# A nanobody on the helical face of Cmr5

The binder covers a mostly helical surface of the CRISPR type III-B/RAMP module-associated protein Cmr5, from an Acidobacteriota bacterium. Nonpolar side chains lie among acidic and basic ones, with short loops alongside. All structures and changes in binding here come from computation, not experiment.

Target sequence: MRNLAQKRARFALECVQEANRDLNETELEKFSSFAAGSPSVILQNGFGQALVFWLSKGKSRHLKVYDALGKWLKEQGFLKAFNADRRVELIEELCEMDQRKYLAAQKESLAFLEWYKRFANSNLGG

Starting nanobody (VHH): QVQLVESGGGLVQAGGSLRLSCAASESISRFRIMGWFRQAPGPEREFVATIVIKNNGTYYRNSVKGRFTISRDNAKNTVYLQMNNMKPEDTAVYYCAAIKNARIPPRGDWDYWGQGTQVTVSS

A model of the two together, with the target as the first chain:
């Protein structure tokens, strides 16, 4: 059984590979740049604010990061469900978390995004 | 068709307060998220605050935390933005917005937008 750090990295790579398949060359350049800054948005603004902000901007690069986090948090048991057809439900679940669970979800998301951003800015995602 | 109408904008001195209202043409209990955005001179609207209708969860732009408060009154179908300790940087047209559906359109836009209300903070 892989440890959490190995599972996190593998999941992040798979999400980046999905983005590379789904996005054209122009979108990929914007995606790579956005992914690189995504942990800072959470750190500077707060976890819930970052997610609402990305949902509000709604470009493919925002939604790829948003959906990768949603899928990973669901895989790690922080969310009951995640479905890209019902993205708002992530925000609603986040509001229902107690403080301990919320902060743990934030910490886990930041750890995931460190791998995600590295793969998004490397040839390994291609 | 849902309409959102903002009011309460105007001129205020730095350090002052204003309260914005956003009246909806239907019950706001039917929405999932409502929020406030603002646009200063420039190309992009920026997020200010949101309220999740289901449980009153709130999120704020970092620069307004502690100064602005979003709230709602279901009986009046209205969402409020209380803006305290205002700064010249808060000068903008403020827009109310709402999400009714669980999904966001491919462009990521919110389902409904108000016409905007001007807020000007003088030095």
């Amino acid at each position: 059984m892989r440890n959490l750090a190995q599972k996190r990295a593998r999941f992040a790579l798979e999400c980046v590979q999905e983005a590379n398949r789904d996005l054209n060359e122009t979108e990929l350049e914007k995606f790579s740049s956005f992914a690189a800054g995504s942990p800072s948005v959470i750190l500077q603004n707060g976890f819930g604010q970052a997610l609402v902000f990305w949902l509000s901007k709604g470009k493919s690069r925002h939604l790829k990061v948003y959906d990768a986090l949603g899928k990973w948090l669901k895989e790690q048991g922080f969310l009951k469900a995640f479905n890209a057809d019902r993205r708002v439900e992530l925000i609603e679940e986040l509001c229902e978390m107690d403080q301990r669970k919320y902060l743990a979800a934030q910490k886990e998301s930041l750890a995931f995004l460190e791998w995600y951003k590295r793969f998004a800015n490397s040839n390994l995602g291609g | 068709q849902v309409q959102l109408v903002e009011s309460g904008g105007g001129l205020v001195q730095a350090g002052g307060s204003l309260r914005l209202s956003c009246a909806a043409s239907e019950s706001i209990s039917r929405f999932r998220i409502m929020g406030w955005f603002r646009q200063a001179p420039g190309p992009e609207r920026e997020f200010v605050a949101t309220i999740v209708i289901k449980n009153n969860g709130t999120y704020y732009r970092n620069s307004v935390k502690g100064r602005f408060t979003i709230s709602r009154d279901n009986a009046k179908n209205t969402v409020y933005l209380q803006m305290n300790n205002m700064k010249p940087e808060d000068t903008a047209v403020y827009y109310c917005a709402a999400i009714k559906n669980a999904r966001i359109p491919p462009r990521g836009d919110w389902d409904y937008w108000g016409q905007g209300t001007q807020v000007t903070v003088s030095s």

Numbering runs sequentially along each chain rather than following an antibody scheme. Edits are always in the binder. Each round is built on and compared with the working design, the best so far.

## CDR3 and the target's helices

Q: Round 1 makes A102→S in CDR3. What does a hydroxyl change?

A: Predicted binding stays about the same. Both side chains rest against target R86, and the binder's backbone hydrogen-bonds to that of target R87 and V88 either way. These bonds need no particular side chain, which may explain the tolerance. Alanine stays.

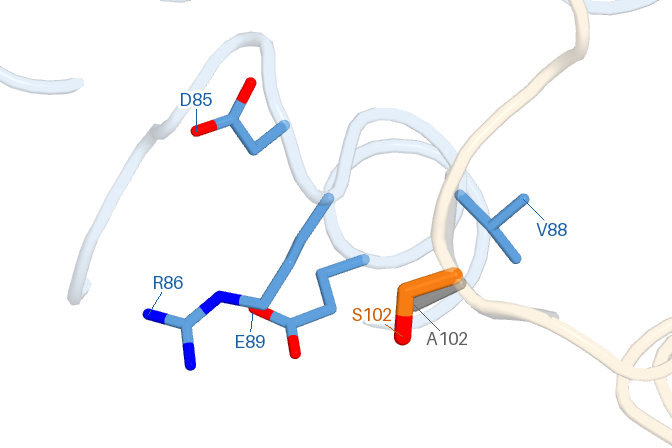
A102→S beside target D85, R86, V88 and E89, with the old side chain gray, the new one orange and the target blue. In every panel, a dashed line is a polar contact in that particular model; the description keeps to bonds found in a majority of the models.

Q: How does W110→E, also in CDR3, fare in round 2?

A: It scores below the working design. Tryptophan packs against target S56 and hydrogen-bonds to it, whereas glutamate makes no lasting contact. A charged group probably cannot replace the ring's nonpolar surface, and the edit is dropped.

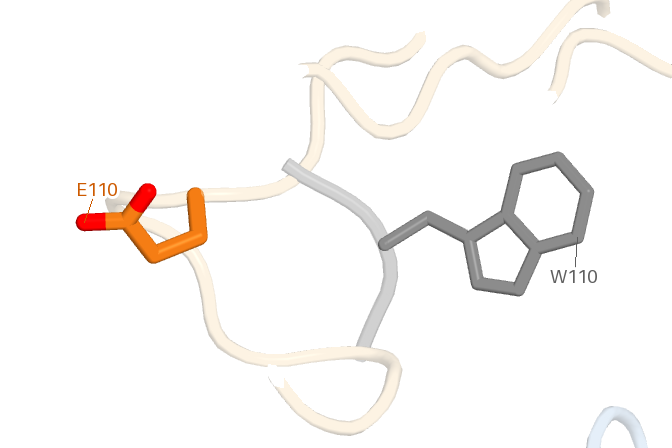
W110→E, with the old binder laid onto the new pose and no target residue near enough to draw.

## CDR2 and the neighbouring loops

Q: Round 3 removes a hydroxyl from CDR2 with Y59→F. What follows?

A: The modelled interface is essentially as good as before. The ring still lies against target G48, Q49, V52 and C95 and now reaches I91, while binder I104 loses touch with target V88. The ring seems to do most of the work here. Tyrosine is retained.

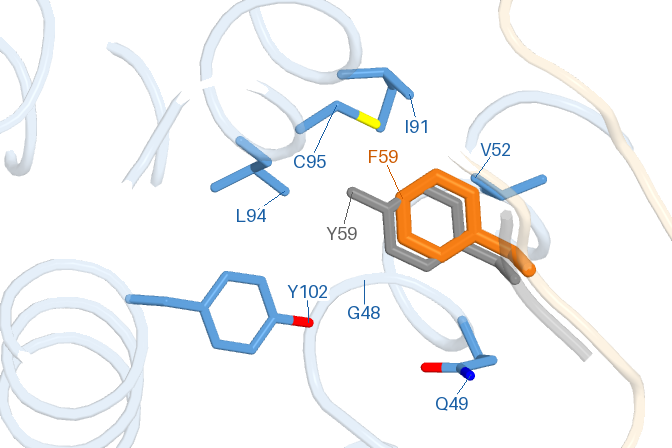
Y59→F among target G48, Q49, V52, I91 and C95.

Q: What happens when round 4 shortens a CDR2 side chain with V52→A?

A: The edit is predicted to destabilize the complex. The binder's valine sits against target E92 and C95, and its branches plausibly fill space that alanine leaves empty. The variant cannot be placed reliably, so this is only an inference. Valine stays.

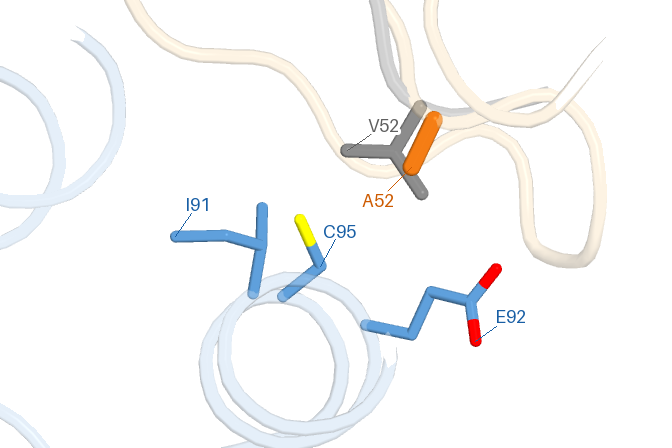
V52→A near target I91, E92 and C95.

Q: Round 5 combines R32→K in CDR1 with R103→Y and G108→L in CDR3. What is the result?

A: The variant is predicted to bind far worse and is discarded. In the working design, R32 forms a salt bridge with target E92, R103 leans on target D85, and G108 skims the target from L55 to G58. Lysine's shorter reach or leucine's bulk could be costly, but without a trustworthy pose no single edit can be blamed.

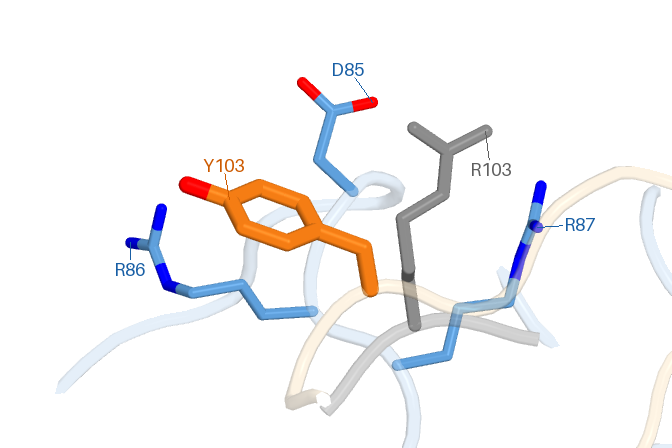
R103→Y near target D85, R86 and R87.

Q: And R32→K with Y59→N in CDR2 and N101→G in CDR3, in round 6?

A: This set scores far below the working design and is also dropped. It alters the partner of target E92, removes the ring covering target V52 and C95, and makes the loop more flexible where it grazes target V88. The new pose is uncertain. R32→K appears in both this round and the previous one, but has not been tested alone.

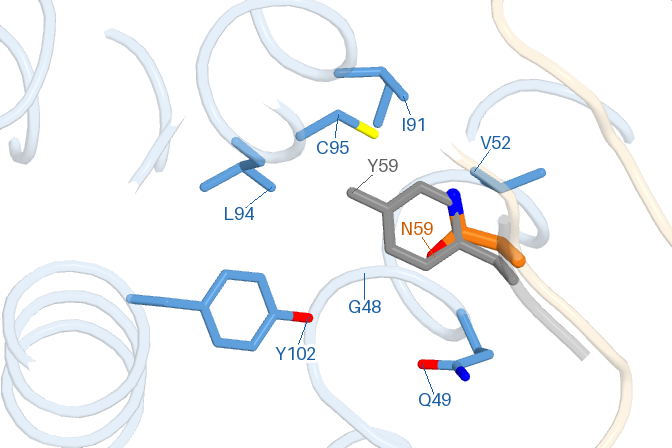
Y59→N near target G48, Q49, V52, I91 and C95.

Q: Round 7 tries K54→R and G57→L in CDR2 with I104→F in CDR3. How do they fare?

A: They are predicted to destabilize the complex greatly, and none is kept. Beforehand, binder K54 pairs with target E96, binder G57 just reaches target C95, and binder I104 nestles against target L55 and V88. Larger side chains may crowd these places, though the model is too uncertain to show it.

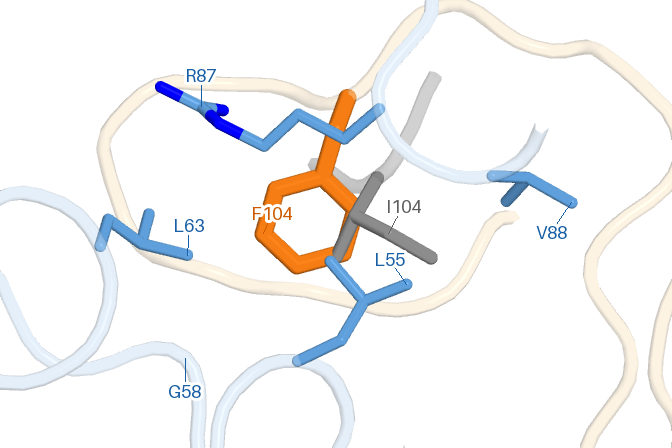
I104→F near target L55, G58, L63, R87 and V88.

## The acidic helix and the loop at target K59

Q: What comes of I33→L in CDR1 and N55→Y in CDR2, in round 8?

A: The modelled interface improves, and both edits enter the working design. Where asparagine only brushes target E92, C95 and E96, tyrosine packs against them and hydrogen-bonds to E96. Leucine keeps isoleucine's contact with target V88 but not I91.

Elsewhere, binder K54 loses its salt bridge, and binder Y59 and N62 stop packing against target C95 and N45, respectively. The new ring may outweigh these losses, but the edits' effects cannot be separated.

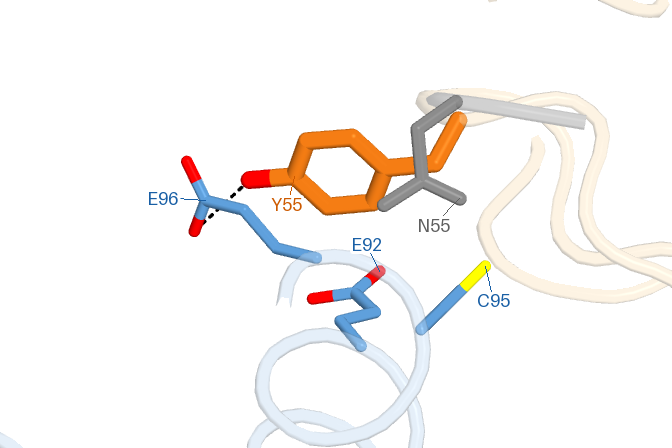
N55→Y beside target E92, C95 and E96.

Q: Round 9 reverses one edit with Y55→N and adds R103→Y and R107→E in CDR3. Where does that leave the design?

A: It scores about level with the working design, which stands. Asparagine gives up the ring's contacts, and Y103 rests on target D85 as arginine does. R107 hardly engages the target, but E107 packs and forms a salt bridge with target K59, pairs backbones with G58 and hydrogen-bonds to S60. Binder Y59 also regains target C95 and bonds to the backbone of I91. Gains and losses may cancel.

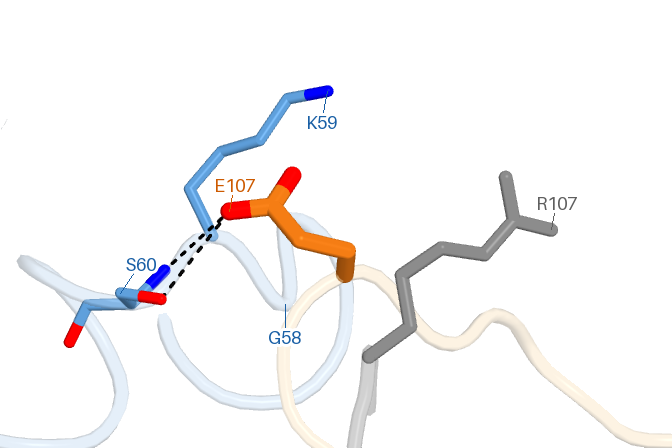
R107→E beside target G58, K59 and S60.

## CDR3 near target S56 and D85

Q: What does W110→L do in round 10?

A: Predicted binding hardly moves, so tryptophan stays. Leucine packs against target S56 without the hydrogen bond, and binder R32 gains a salt bridge to target E89. Taken with the glutamate of round 2, this suggests that nonpolar contact matters more here than the hydrogen bond.

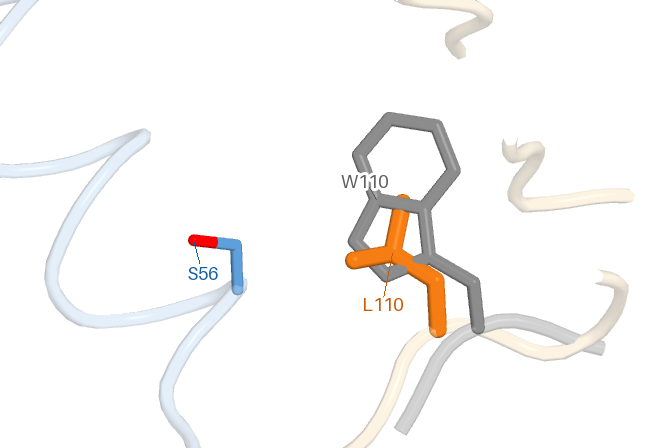
W110→L beside target S56.

Q: Round 11 exchanges one positive residue for another, R103→K. What changes?

A: The variant scores much the same and is not adopted. Arginine packs against target D85, while lysine only grazes D85 and R86. That packing apparently contributes little.

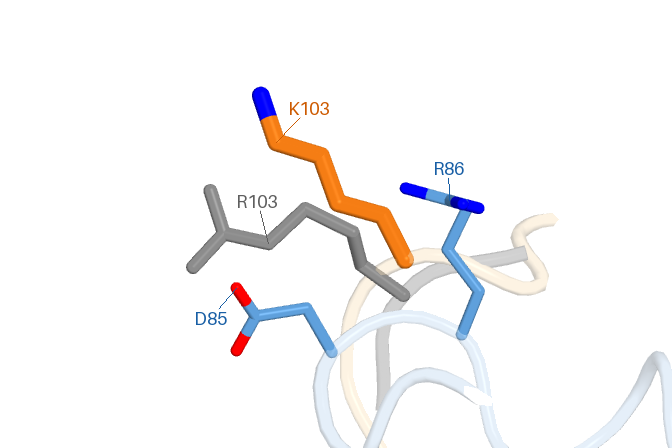
R103→K near target D85 and R86.

## Charged patches on the target

Q: Round 12 brings together K54→R, Y55→N and R107→D. What is the outcome?

A: The variant is predicted to bind better and becomes the working design. Binder K54 has no stable partner by now, but arginine packs against target E92 and forms salt bridges with E92 and E96. N55 covers less than tyrosine yet still packs against E96 and hydrogen-bonds to it. D107 replaces arginine's faint contact with a salt bridge to target K59 and a backbone bond to G58. Binder Y59 also bonds to the backbone of target I91.

Matching charges at both patches is a plausible explanation, although no edit is isolated. K54→R was also part of round 7, so that loss probably depended on its companions.

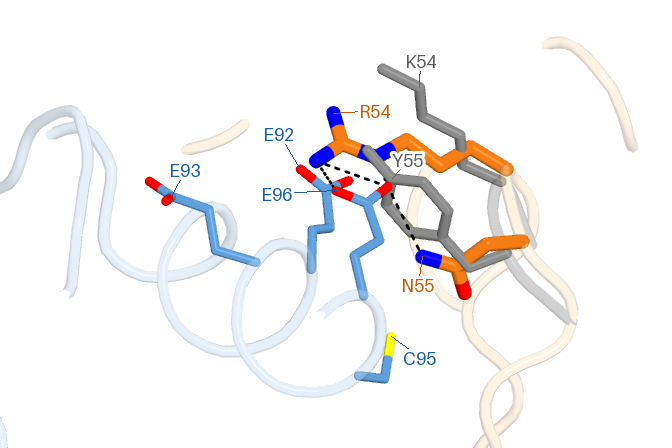
Y55→N and K54→R beside target E92, E93, C95 and E96.

Q: What about I104→V and D107→E, both in CDR3, in round 13?

A: The pair is predicted to bind about equally well and is not carried forward. Valine keeps isoleucine's contact with target L55 but loses V88. Glutamate preserves aspartate's bonds to target G58 and K59 and adds packing on K59. Either acid seems workable, though the edits could offset each other.

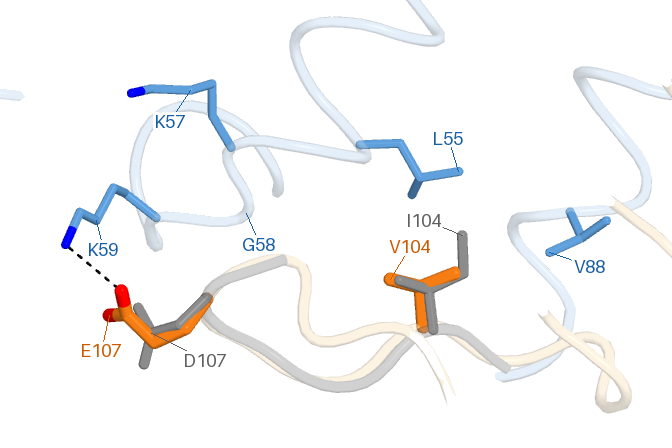
D107→E and I104→V near target L55, G58, K59 and V88.

Q: Round 14 moves the acid along CDR3 with D107→W and G108→D. How does that fare?

A: The modelled interface deteriorates sharply, and both edits are dropped. Tryptophan loses the salt bridge to target K59 and the backbone bond to G58. D108, replacing a glycine that scarcely contacts the target, packs against G58 and takes over the salt bridge. Binder N55 meanwhile lets go of target E96. A salt bridge alone appears insufficient, and the loop's shape may depend on that glycine.

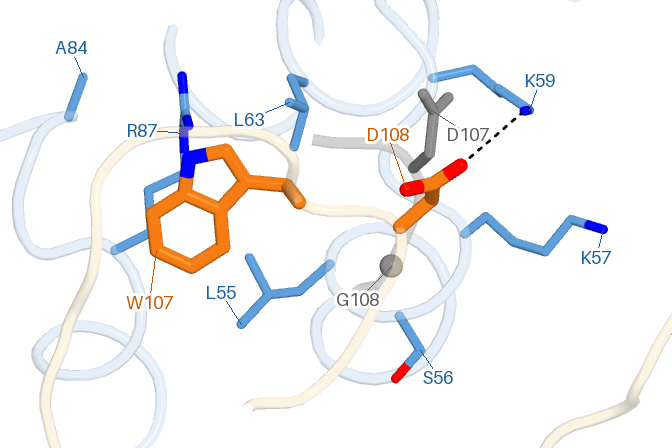
G108→D and D107→W near target L55, S56, K57, K59 and R87.

## The patch around target V52

Q: What does the much larger side chain of T50→W do in CDR2, in round 15?

A: It is predicted to stabilize the complex and joins the working design. Threonine touches only target V52, while tryptophan spreads across target V52, L55, S56 and I91. The broad ring probably buries nonpolar surface that threonine cannot reach.

Binder L33 now meets target I91, and binder N62 hydrogen-bonds to target N45. Binder F37 and K65 lose their contacts with target S56 and N45, respectively.

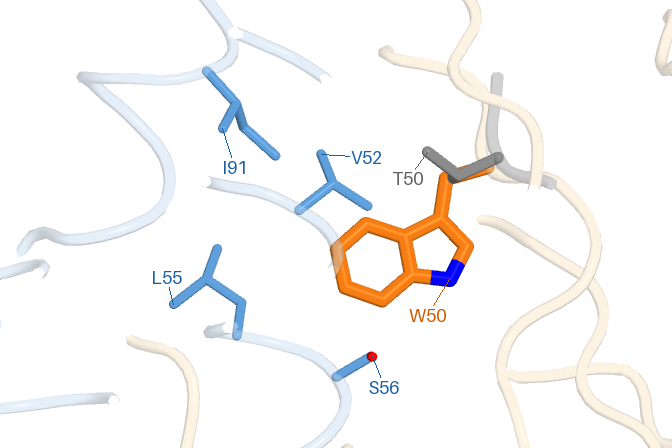
T50→W against target V52, L55, S56 and I91.

## The loop at target D85 and R86

Q: Round 16 revisits R103→K on the current working design. What happens?

A: The predicted change is negligible, and arginine stays. Lysine keeps the backbone bond that R103 now makes with target D85, adding packing and a salt bridge there. The contacts do not explain why this brings no gain.

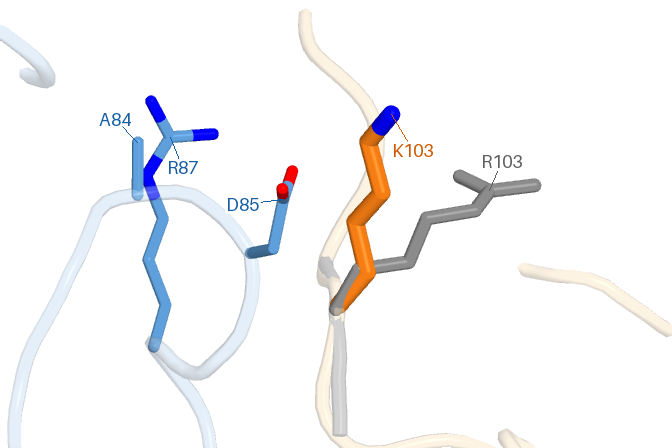
R103→K near target A84, D85 and R87.

Q: Round 17 pairs A102→R with R103→K. How does the combination fare?

A: It is predicted to bind far worse and is discarded. R102 keeps alanine's contacts and gains a salt bridge to target E89, but brings positive charge close to target R86. K103 packs and forms a salt bridge with target D85 while losing the backbone bond.

Since R103→K alone changes little, A102→R is the likely cause, at least in this pairing. Repulsion or crowding would both fit, given that small, neutral serine is tolerated.

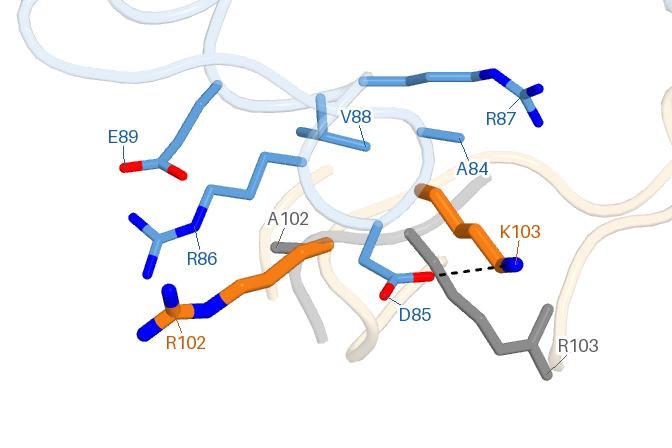
A102→R and R103→K near target D85, R86, R87, V88 and E89.

## What this target wants from a binder

The best design overall comes from round 15 and carries I33→L, T50→W, K54→R and R107→D, with N55 restored. It scores far above the start, and its interface is predicted with confidence.

Final sequence: QVQLVESGGGLVQAGGSLRLSCAASESISRFRLMGWFRQAPGPEREFVAWIVIRNNGTYYRNSVKGRFTISRDNAKNTVYLQMNNMKPEDTAVYYCAAIKNARIPPDGDWDYWGQGTQVTVSS

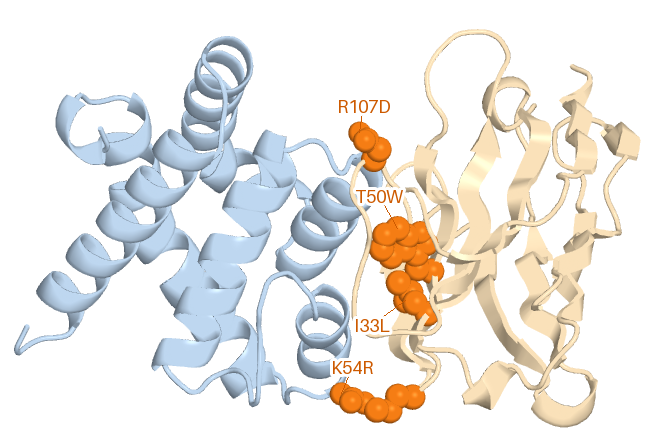
The whole final complex, with the target pale blue, the binder pale orange and side chains that differ from the start as orange spheres.

The predictions favor broad nonpolar cover of target V52, L55 and I91, supplied by binder W50, an aromatic ring at 59 and aliphatic residues at 33 and 104. They prefer valine to alanine at binder position 52, and tryptophan or leucine to glutamate at 110, although W110 is not among the final contacts.

Around that core, they favor complementary charge: binder R32 and R54 facing target E92, with R54 also reaching E96, and an acid at binder 107 facing target K59. Binder position 102 is best kept small and neutral, pairing its backbone with target R87 and V88, while 103 tolerates more variety.

They argue against positive charge beside target R86 and against shifting the acid off binder position 107. Replacing binder G57 or G108 also calls for caution, though those edits were only tried in combinations.